# Nanobody substitutions against a DUF234 domain-containing protein

The target is a DUF234 domain-containing protein from Gammaproteobacteria.

Target sequence: MKSGILHALEKSLDRIYNNYPVENEIDFQSVLFGELYKQFPDAIIRFEHRLKSDYQSYARRGSITKNRKSRVDLHLSYASQTIVVELKYFKGSSLEERTDMLADIAKVERIVEAKEANEGFCIHLVKEGIISRLPSEIETKKYEMKVGRWDYNFEIKGIYEVNSTKALCGRSFIVHHIK

Starting nanobody, numbered sequentially along the chain: QVQLQESGGGLVMTGGSLRLSCAVSGRSLSSYSMAWFRQAPGKEREFVSGMTAIFGLTYSADSVKDRFTISRDKTKNTVYLQMNSLKPEDTAVYYCAAARLLFTSRLSDEKLYDYWGQGTQVTVSS

Here is the predicted structure of the unmutated complex.
Amino acid sequence: MKSGILHALEKSLDRIYNNYPVENEIDFQSVLFGELYKQFPDAIIRFEHRLKSDYQSYARRGSITKNRKSRVDLHLSYASQTIVVELKYFKGSSLEERTDMLADIAKVERIVEAKEANEGFCIHLVKEGIISRLPSEIETKKYEMKVGRWDYNFEIKGIYEVNSTKALCGRSFIVHHIK
Amino acid sequence: QVQLQESGGGLVMTGGSLRLSCAVSGRSLSSYSMAWFRQAPGKEREFVSGMTAIFGLTYSADSVKDRFTISRDKTKNTVYLQMNSLKPEDTAVYYCAAARLLFTSRLSDEKLYDYWGQGTQVTVSS
Repeated sequence: MKSGILHALEKSLDRIYNNYPVENEIDFQSVLFGELYKQFPDAIIRFEHRLKSDYQSYARRGSITKNRKSRVDLHLSYASQTIVVELKYFKGSSLEERTDMLADIAKVERIVEAKEANEGFCIHLVKEGIISRLPSEIETKKYEMKVGRWDYNFEIKGIYEVNSTKALCGRSFIVHHIK
Repeated sequence: QVQLQESGGGLVMTGGSLRLSCAVSGRSLSSYSMAWFRQAPGKEREFVSGMTAIFGLTYSADSVKDRFTISRDKTKNTVYLQMNSLKPEDTAVYYCAAARLLFTSRLSDEKLYDYWGQGTQVTVSS
């Protein structure tokens, strides 16, 4: 059962890699959803799905943060298997954008840790400037930092290699599997 | 900095089985697409079987897809090729190769593999 969902997800990324030059996050999300739907029609696929708890890794400075239920970009379920996906198409290579990439990893780690999903993926389409400013390996680390208008507070508990491949659109995929 | 070392080759009778191992050092294999290629005497090197880095999906050449199975053991950082129902035409030097992120559509494209082992000989006798 899980292999069918994973197969559909990989085939979806393969299409973006070879055949479809996405130009923004909506393009990215739309193509990914369409390919997933075509290739695995038995899955329940939900876009912008609201979770049971708050897993937010950052807040706008000065805001009063409530315990709000978080959203994920994609929520894939079939039988008793659940996979969540966070997606980002990065327009630039700022510190804020690089920090958002890391914050996604931490968010998905907490979702899997809480057992709201069996596993998750962070799928990022990035410019070379993000890749060149990342270490070859993202290590276990706590982040507490102010970047622009955002207060980031999150922890990455796993260890993740930073491997990339250039897609047709000119940006590169970085994919992280959290389980 | 990824280094690959094949082992497990040898002489085997037609119809027999053999399991090749590819030990990966320097980096975790879980982030790499892995493949086996082979080269028989007088022939060009050809794709045998591969596994994608991200989702662990496998693809094998038509000539072997019902007989050979690629697998991995993340705790031993090792990739395997289980070869069953061996035939004389399977006689070749078998190479392990690694690439960064690839998808199933590109697993057979040998030019995309950055790291190669030195090979292990498999000989299938009548």

All structures and binding effects here are computed rather than measured, and they may be mistaken.

## 1. Positions 57, 101 and 103

The first mutant combines L to V at position 57, L to V at position 101 and F to T at position 103. In the starting design, L57 in CDR2 rests on target L6, H7 and E10. In CDR3, L101 contacts target T165 and V175, while F103 lies against target E10, L13, D14, Y17 and F173.

The combination is predicted to diminish binding sharply, and the starting design remains the current lead. No reliable pose emerges. All three side chains shrink, so lost nonpolar surface is a plausible cause, but their effects cannot be separated.

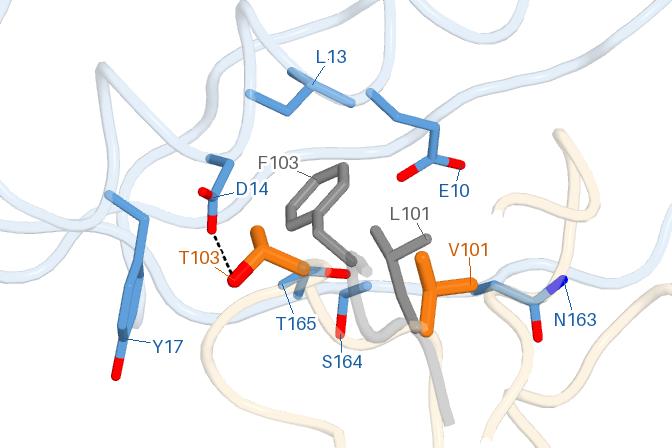
F to T at position 103 and L to V at position 101 near target L13, Y17 and T165, with old side chains in gray, new ones in orange and target residues in blue. Only one of the repeated predictions is pictured each time, with dashes for its possible hydrogen bonds; the discussion ignores those that don't recur across predictions.

## 2. Positions 101, 104 and 105

Three CDR3 residues change: L to I at position 101, T to I at position 104 and S to N at position 105. The backbones of L101 and T104 hydrogen-bond to target T165 and E10, respectively, and S105 bonds to target D14 and N18.

Predicted binding falls steeply, so the mutant is set aside. Its placement on the target is uncertain. Altered branching at 101 or a larger side chain at 105 may disturb a close fit.

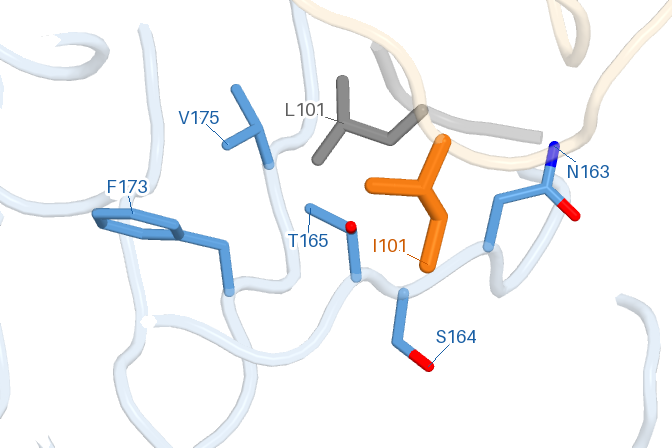
L to I at position 101, laid onto the earlier design's pose near target S164, T165 and V175.

## 3. Positions 31, 103 and 104

This mutant carries S to H at position 31, F to I at position 103 and T to G at position 104. S31 in CDR1 touches target E161 and bonds through its backbone to target N163. F103 and T104 both meet the target helix bearing E10.

These substitutions are predicted to diminish binding and are not kept. The complex cannot be modelled with confidence. Loss of the aromatic ring could contribute, as could the flexibility glycine adds to the loop.

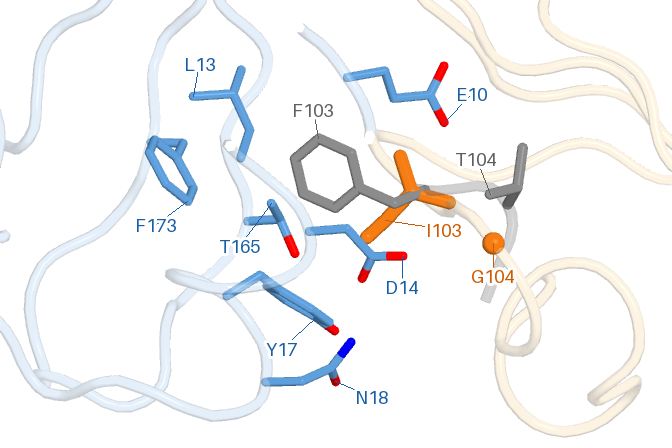
F to I at position 103 and T to G at position 104, laid onto the earlier design's pose near target E10, L13 and Y17.

## 4. Position 104

The only substitution is T to R at position 104, where the threonine backbone hydrogen-bonds to target E10.

Arginine is predicted to boost binding, and this mutant becomes the current lead. The backbone bond persists. Binder L101 gains contact with target F173 and binder S105 adds a backbone bond to target D14, while binder F55 loses contact with target L6. A positive charge may suit the acidic E10 and D14, although no salt bridge appears here.

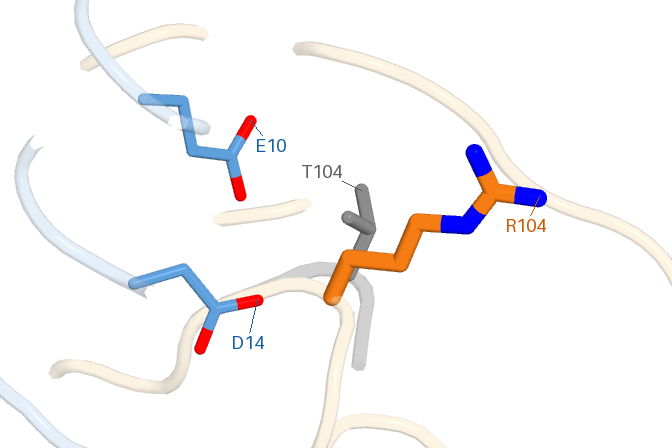
T to R at position 104, with target E10 and D14.

## 5. Positions 99, 100 and 106

In CDR3, the mutant makes A to G at position 99, R to N at position 100 and R to S at position 106. A99 has no consistent target contact, and R100 only grazes target N163 and S164. R106 lies against target Y17 and hydrogen-bonds to target N18.

Together they boost predicted binding, and all three enter the current lead. G99 and N100 engage the target no more than their predecessors, while S106 loses the N18 bond and merely brushes Y17. The contacts do not explain the gain.

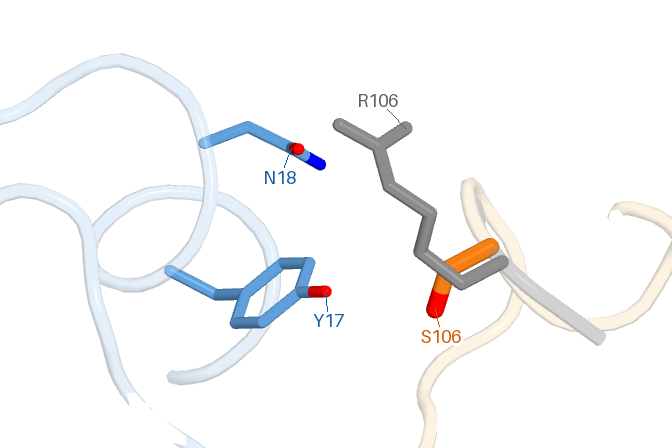
R to S at position 106, with target Y17 and N18.

## 6. Positions 27 and 105

R to E at position 27 is paired with S to P at position 105. R27 in CDR1 forms a salt bridge with target E161 and bonds to the backbone of target S136. S105 hydrogen-bonds to target D14 and N18, with its backbone also engaging D14.

A large loss of binding is predicted, and neither substitution is retained. No dependable pose is found, but either could be responsible. Glutamate would put a negative charge beside E161, and proline lacks both the hydroxyl and the backbone NH of serine.

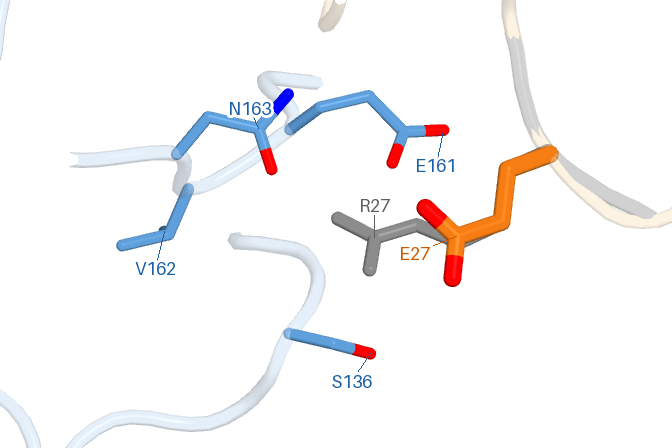
R to E at position 27, laid onto the earlier design's pose near target S136 and E161.

## 7. Position 31

Here the substitution is S to N at position 31. The serine touches target E161 and makes a backbone bond to target N163.

Predicted binding is essentially unchanged, and the current lead keeps serine. N31 preserves these contacts and adds a hydrogen bond to E161. The new bond may do little more than replace bonds to water.

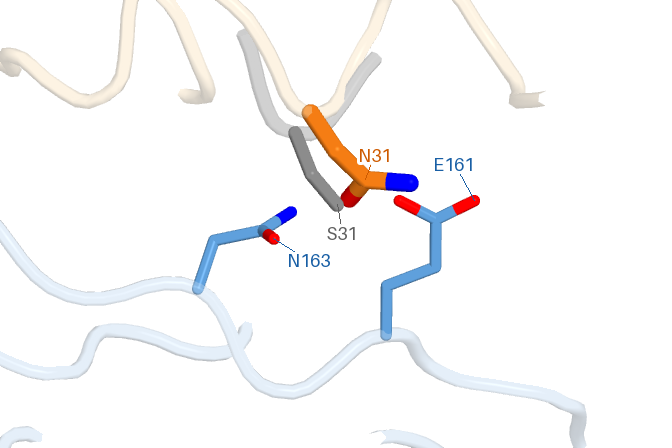
S to N at position 31, with target E161 and N163.

## 8. Position 100

This mutant has N to H at position 100, a CDR3 site in marginal contact with target N163 and S164.

Histidine is predicted to leave binding about the same and is not adopted. It rests against N163 and hydrogen-bonds to it. As at position 31, an extra polar contact near this target loop brings no evident benefit.

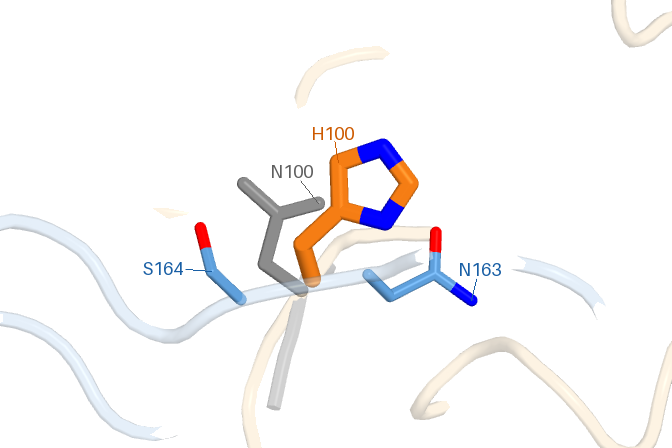
N to H at position 100, with target N163 and S164.

## 9. Positions 103 and 106

The substitutions are F to Y at position 103 and S to T at position 106. F103 sits among target E10, L13, D14, Y17, T165 and F173, whereas S106 only skims target Y17.

Although each adds just one small group, the pair is predicted to diminish binding greatly and is dropped. The mutant has no well-defined pose. A tyrosine hydroxyl may be hard to accommodate in the site around F103, though an effect of T106 cannot be excluded.

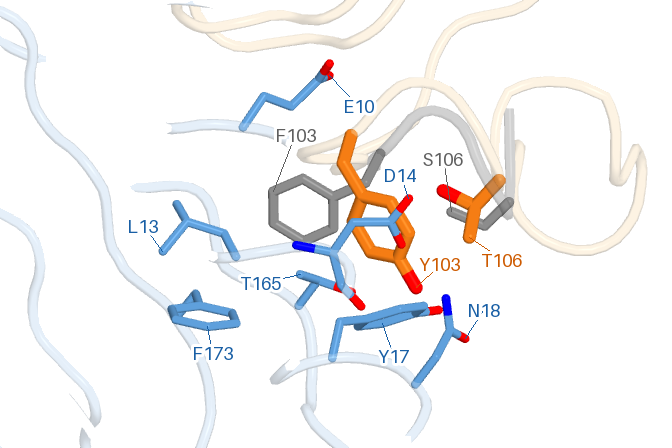
F to Y at position 103 and S to T at position 106, laid onto the earlier design's pose near target L13, Y17 and F173.

## 10. Positions 52 and 57

CDR2 receives T to S at position 52 and L to V at position 57. T52 now makes only slight contact with target E10, and L57 rests on target L6, H7 and E10.

A boost in binding is predicted, making this mutant the current lead. S52 stays marginal, and V57 keeps H7 and E10 but loses L6, so the contacts offer no clear reason. Valine's presence here suggests that the predicted loss in mutant 1 arose mainly at position 101 or 103.

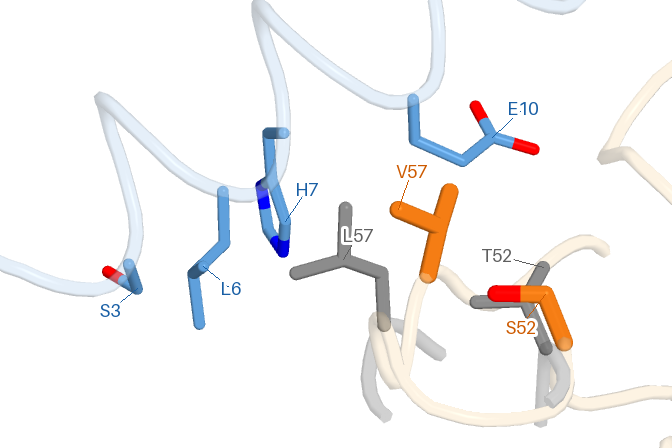
L to V at position 57 and T to S at position 52, with target L6, H7 and E10.

## 11. Positions 32 and 105

This mutant joins Y to K at position 32 with S to Q at position 105. Y32 in CDR1 lightly touches target E161, and S105 bonds to target D14 and N18.

Binding is predicted to diminish substantially, so the current lead stands. Q105 still bonds to D14 but loses the backbone bond and the link to N18. New salt bridges join binder K32, R27 and R104 to target E161, E137 and E10, respectively. However, binder R27 and S31 lose their close fit against E161, and binder I54 leaves target H177. The added charge pairs apparently cannot offset the poorer fit.

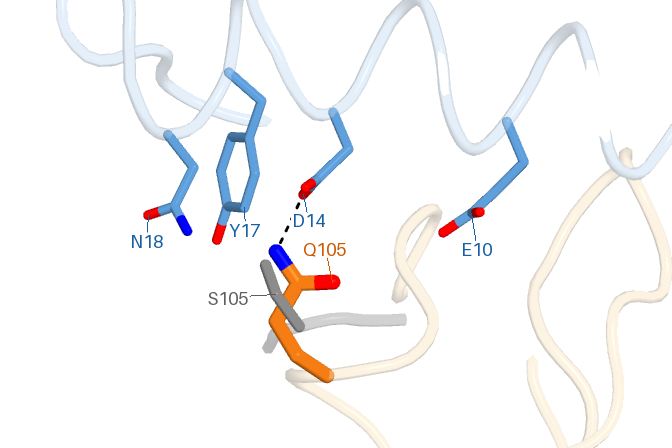
S to Q at position 105, with target D14 and N18.

## 12. Positions 54 and 103

Two hydrophobic residues change: I to V at position 54 and F to L at position 103. I54 in CDR2 lies on target V175 and H177, and F103 spans from the target's E10 helix to its F173.

The mutant shows much weaker predicted binding and is discarded. V54 only brushes its target neighbours, and L103 keeps the helix contacts but no longer reaches F173. Binder F55 also loses target F121, and binder R27 sits less closely against target E161. The smaller side chains probably underfill the nonpolar surface.

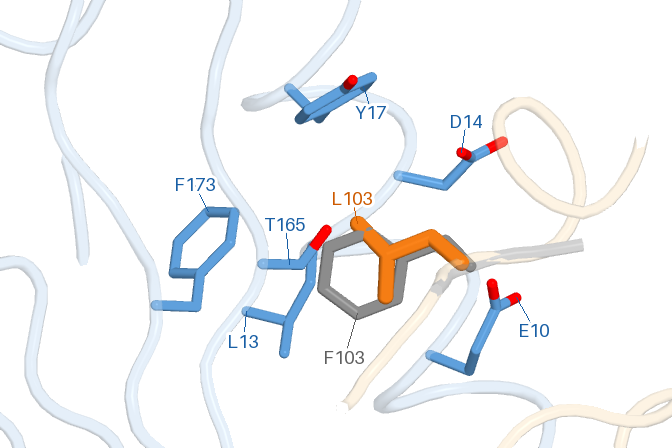
F to L at position 103, with target L13, Y17 and F173.

## 13. Position 55

The single substitution is F to Y at position 55. This CDR2 phenylalanine nestles among target L9, E10, L13, F121 and V175.

The added hydroxyl is predicted to diminish binding severely, and F55 is kept. No credible pose is obtained. The site is largely hydrophobic, so the hydroxyl probably either clashes or is buried without a bonding partner.

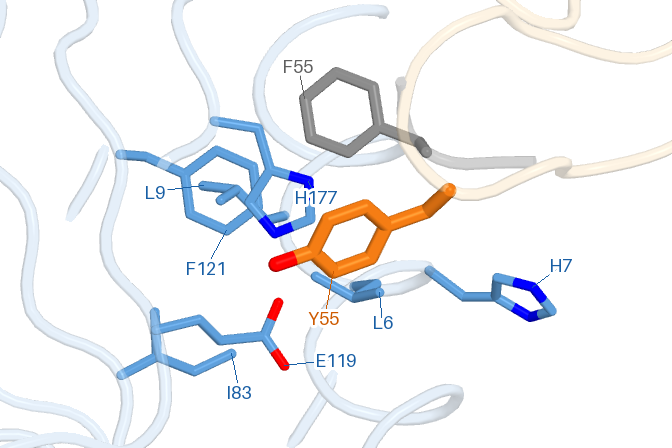
F to Y at position 55, laid onto the earlier design's pose near target L6, L9 and F121.

## 14. Positions 57 and 101

V to T at position 57 accompanies L to W at position 101. V57 contacts target H7 and E10. L101 lies against target S164, T165 and V175 and shares a backbone-to-backbone hydrogen bond with S164.

Predicted binding drops markedly, leaving the current lead in place. T57 keeps its contacts, and both it and binder S52 gain a hydrogen bond to E10. W101 meets target Y17 and T165 but loses S164 and V175, and binder F103 loses contact with E10. Tryptophan may be too bulky for the leucine site, although its effect is not isolated.

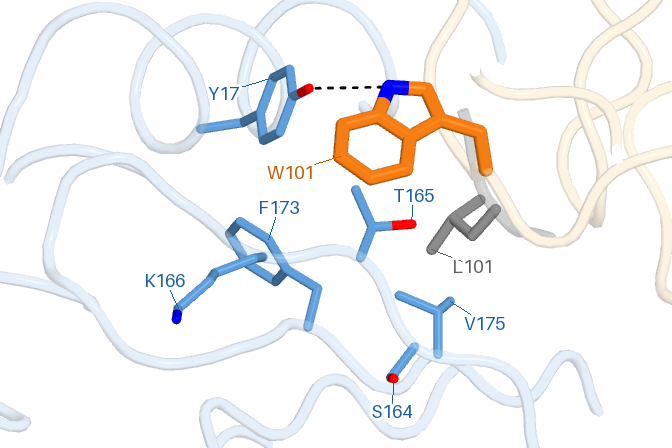
L to W at position 101, with target Y17, S164, T165 and V175.

## 15. Position 101

This mutant carries only L to R at position 101, replacing the residue that bonds to the backbone of target S164 and touches target T165 and V175.

Arginine is predicted to diminish binding considerably and is not carried forward. R101 contacts target N163 and hydrogen-bonds to T165, but gives up V175 and the S164 bond. Binder R27 and S31 loosen against target E161, and binder I54 loses target H177, despite small gains by binder S52 and V57. Since every mutant with V, I, W or R here fares poorly, the site probably favors leucine's shape as well as its hydrophobicity.

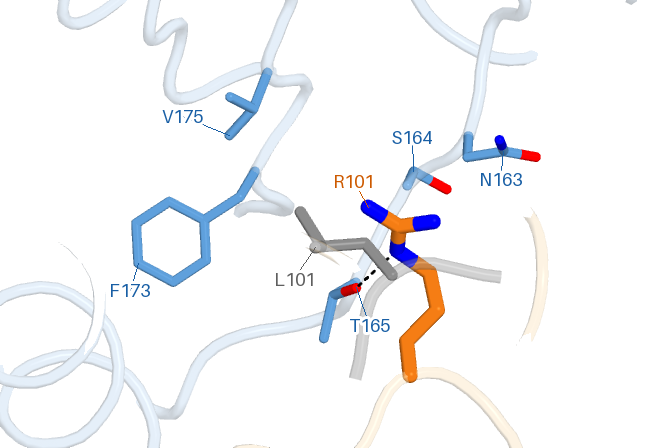
L to R at position 101, with target N163, S164, T165 and V175.

## What the predictions favor

The best design is mutant 10, with a confidently modelled interface and much stronger predicted binding than the start. It carries S52, V57, G99, N100, R104 and S106.

Final sequence: QVQLQESGGGLVMTGGSLRLSCAVSGRSLSSYSMAWFRQAPGKEREFVSGMSAIFGVTYSADSVKDRFTISRDKTKNTVYLQMNSLKPEDTAVYYCAAGNLLFRSSLSDEKLYDYWGQGTQVTVSS

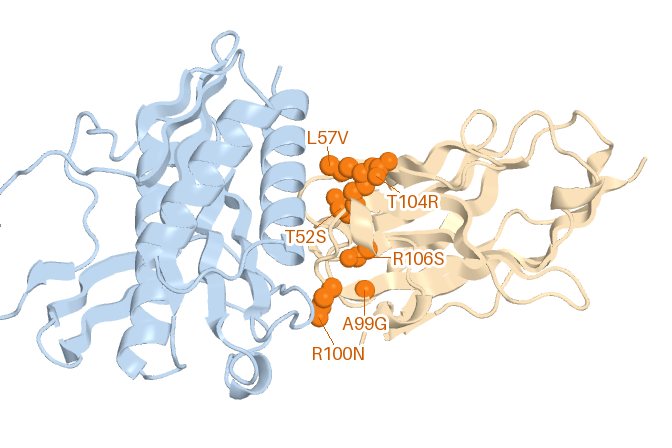
The final complex, with the target in pale blue, the binder in pale orange and side chains that differ from the start as orange spheres.

The predictions favor a closely fitted hydrophobic core on the binder. F55 sits against target L9, L13 and F121, F103 against target L13, Y17 and F173, and I54 and L101 against target V175. Single substitutions support keeping F55 and L101, while the case for F103 and I54 rests on combined mutants.

Around this core, the favored binder residues are a small hydrogen-bonding serine at 105 for target D14 and N18, and arginine at 104 near the acidic helix face. Binder R27 and D114 form salt bridges with target E161 and K166, respectively, though neither pair is tested alone. Binder positions 31 and 100 accept alternative polar residues, and the modelled gains are compatible with smaller side chains at 52, 57 and 106.

The changes to avoid are hydroxyls on the core phenylalanines, smaller, bulkier or charged replacements in the core, and new polar contacts that come at the expense of its fit.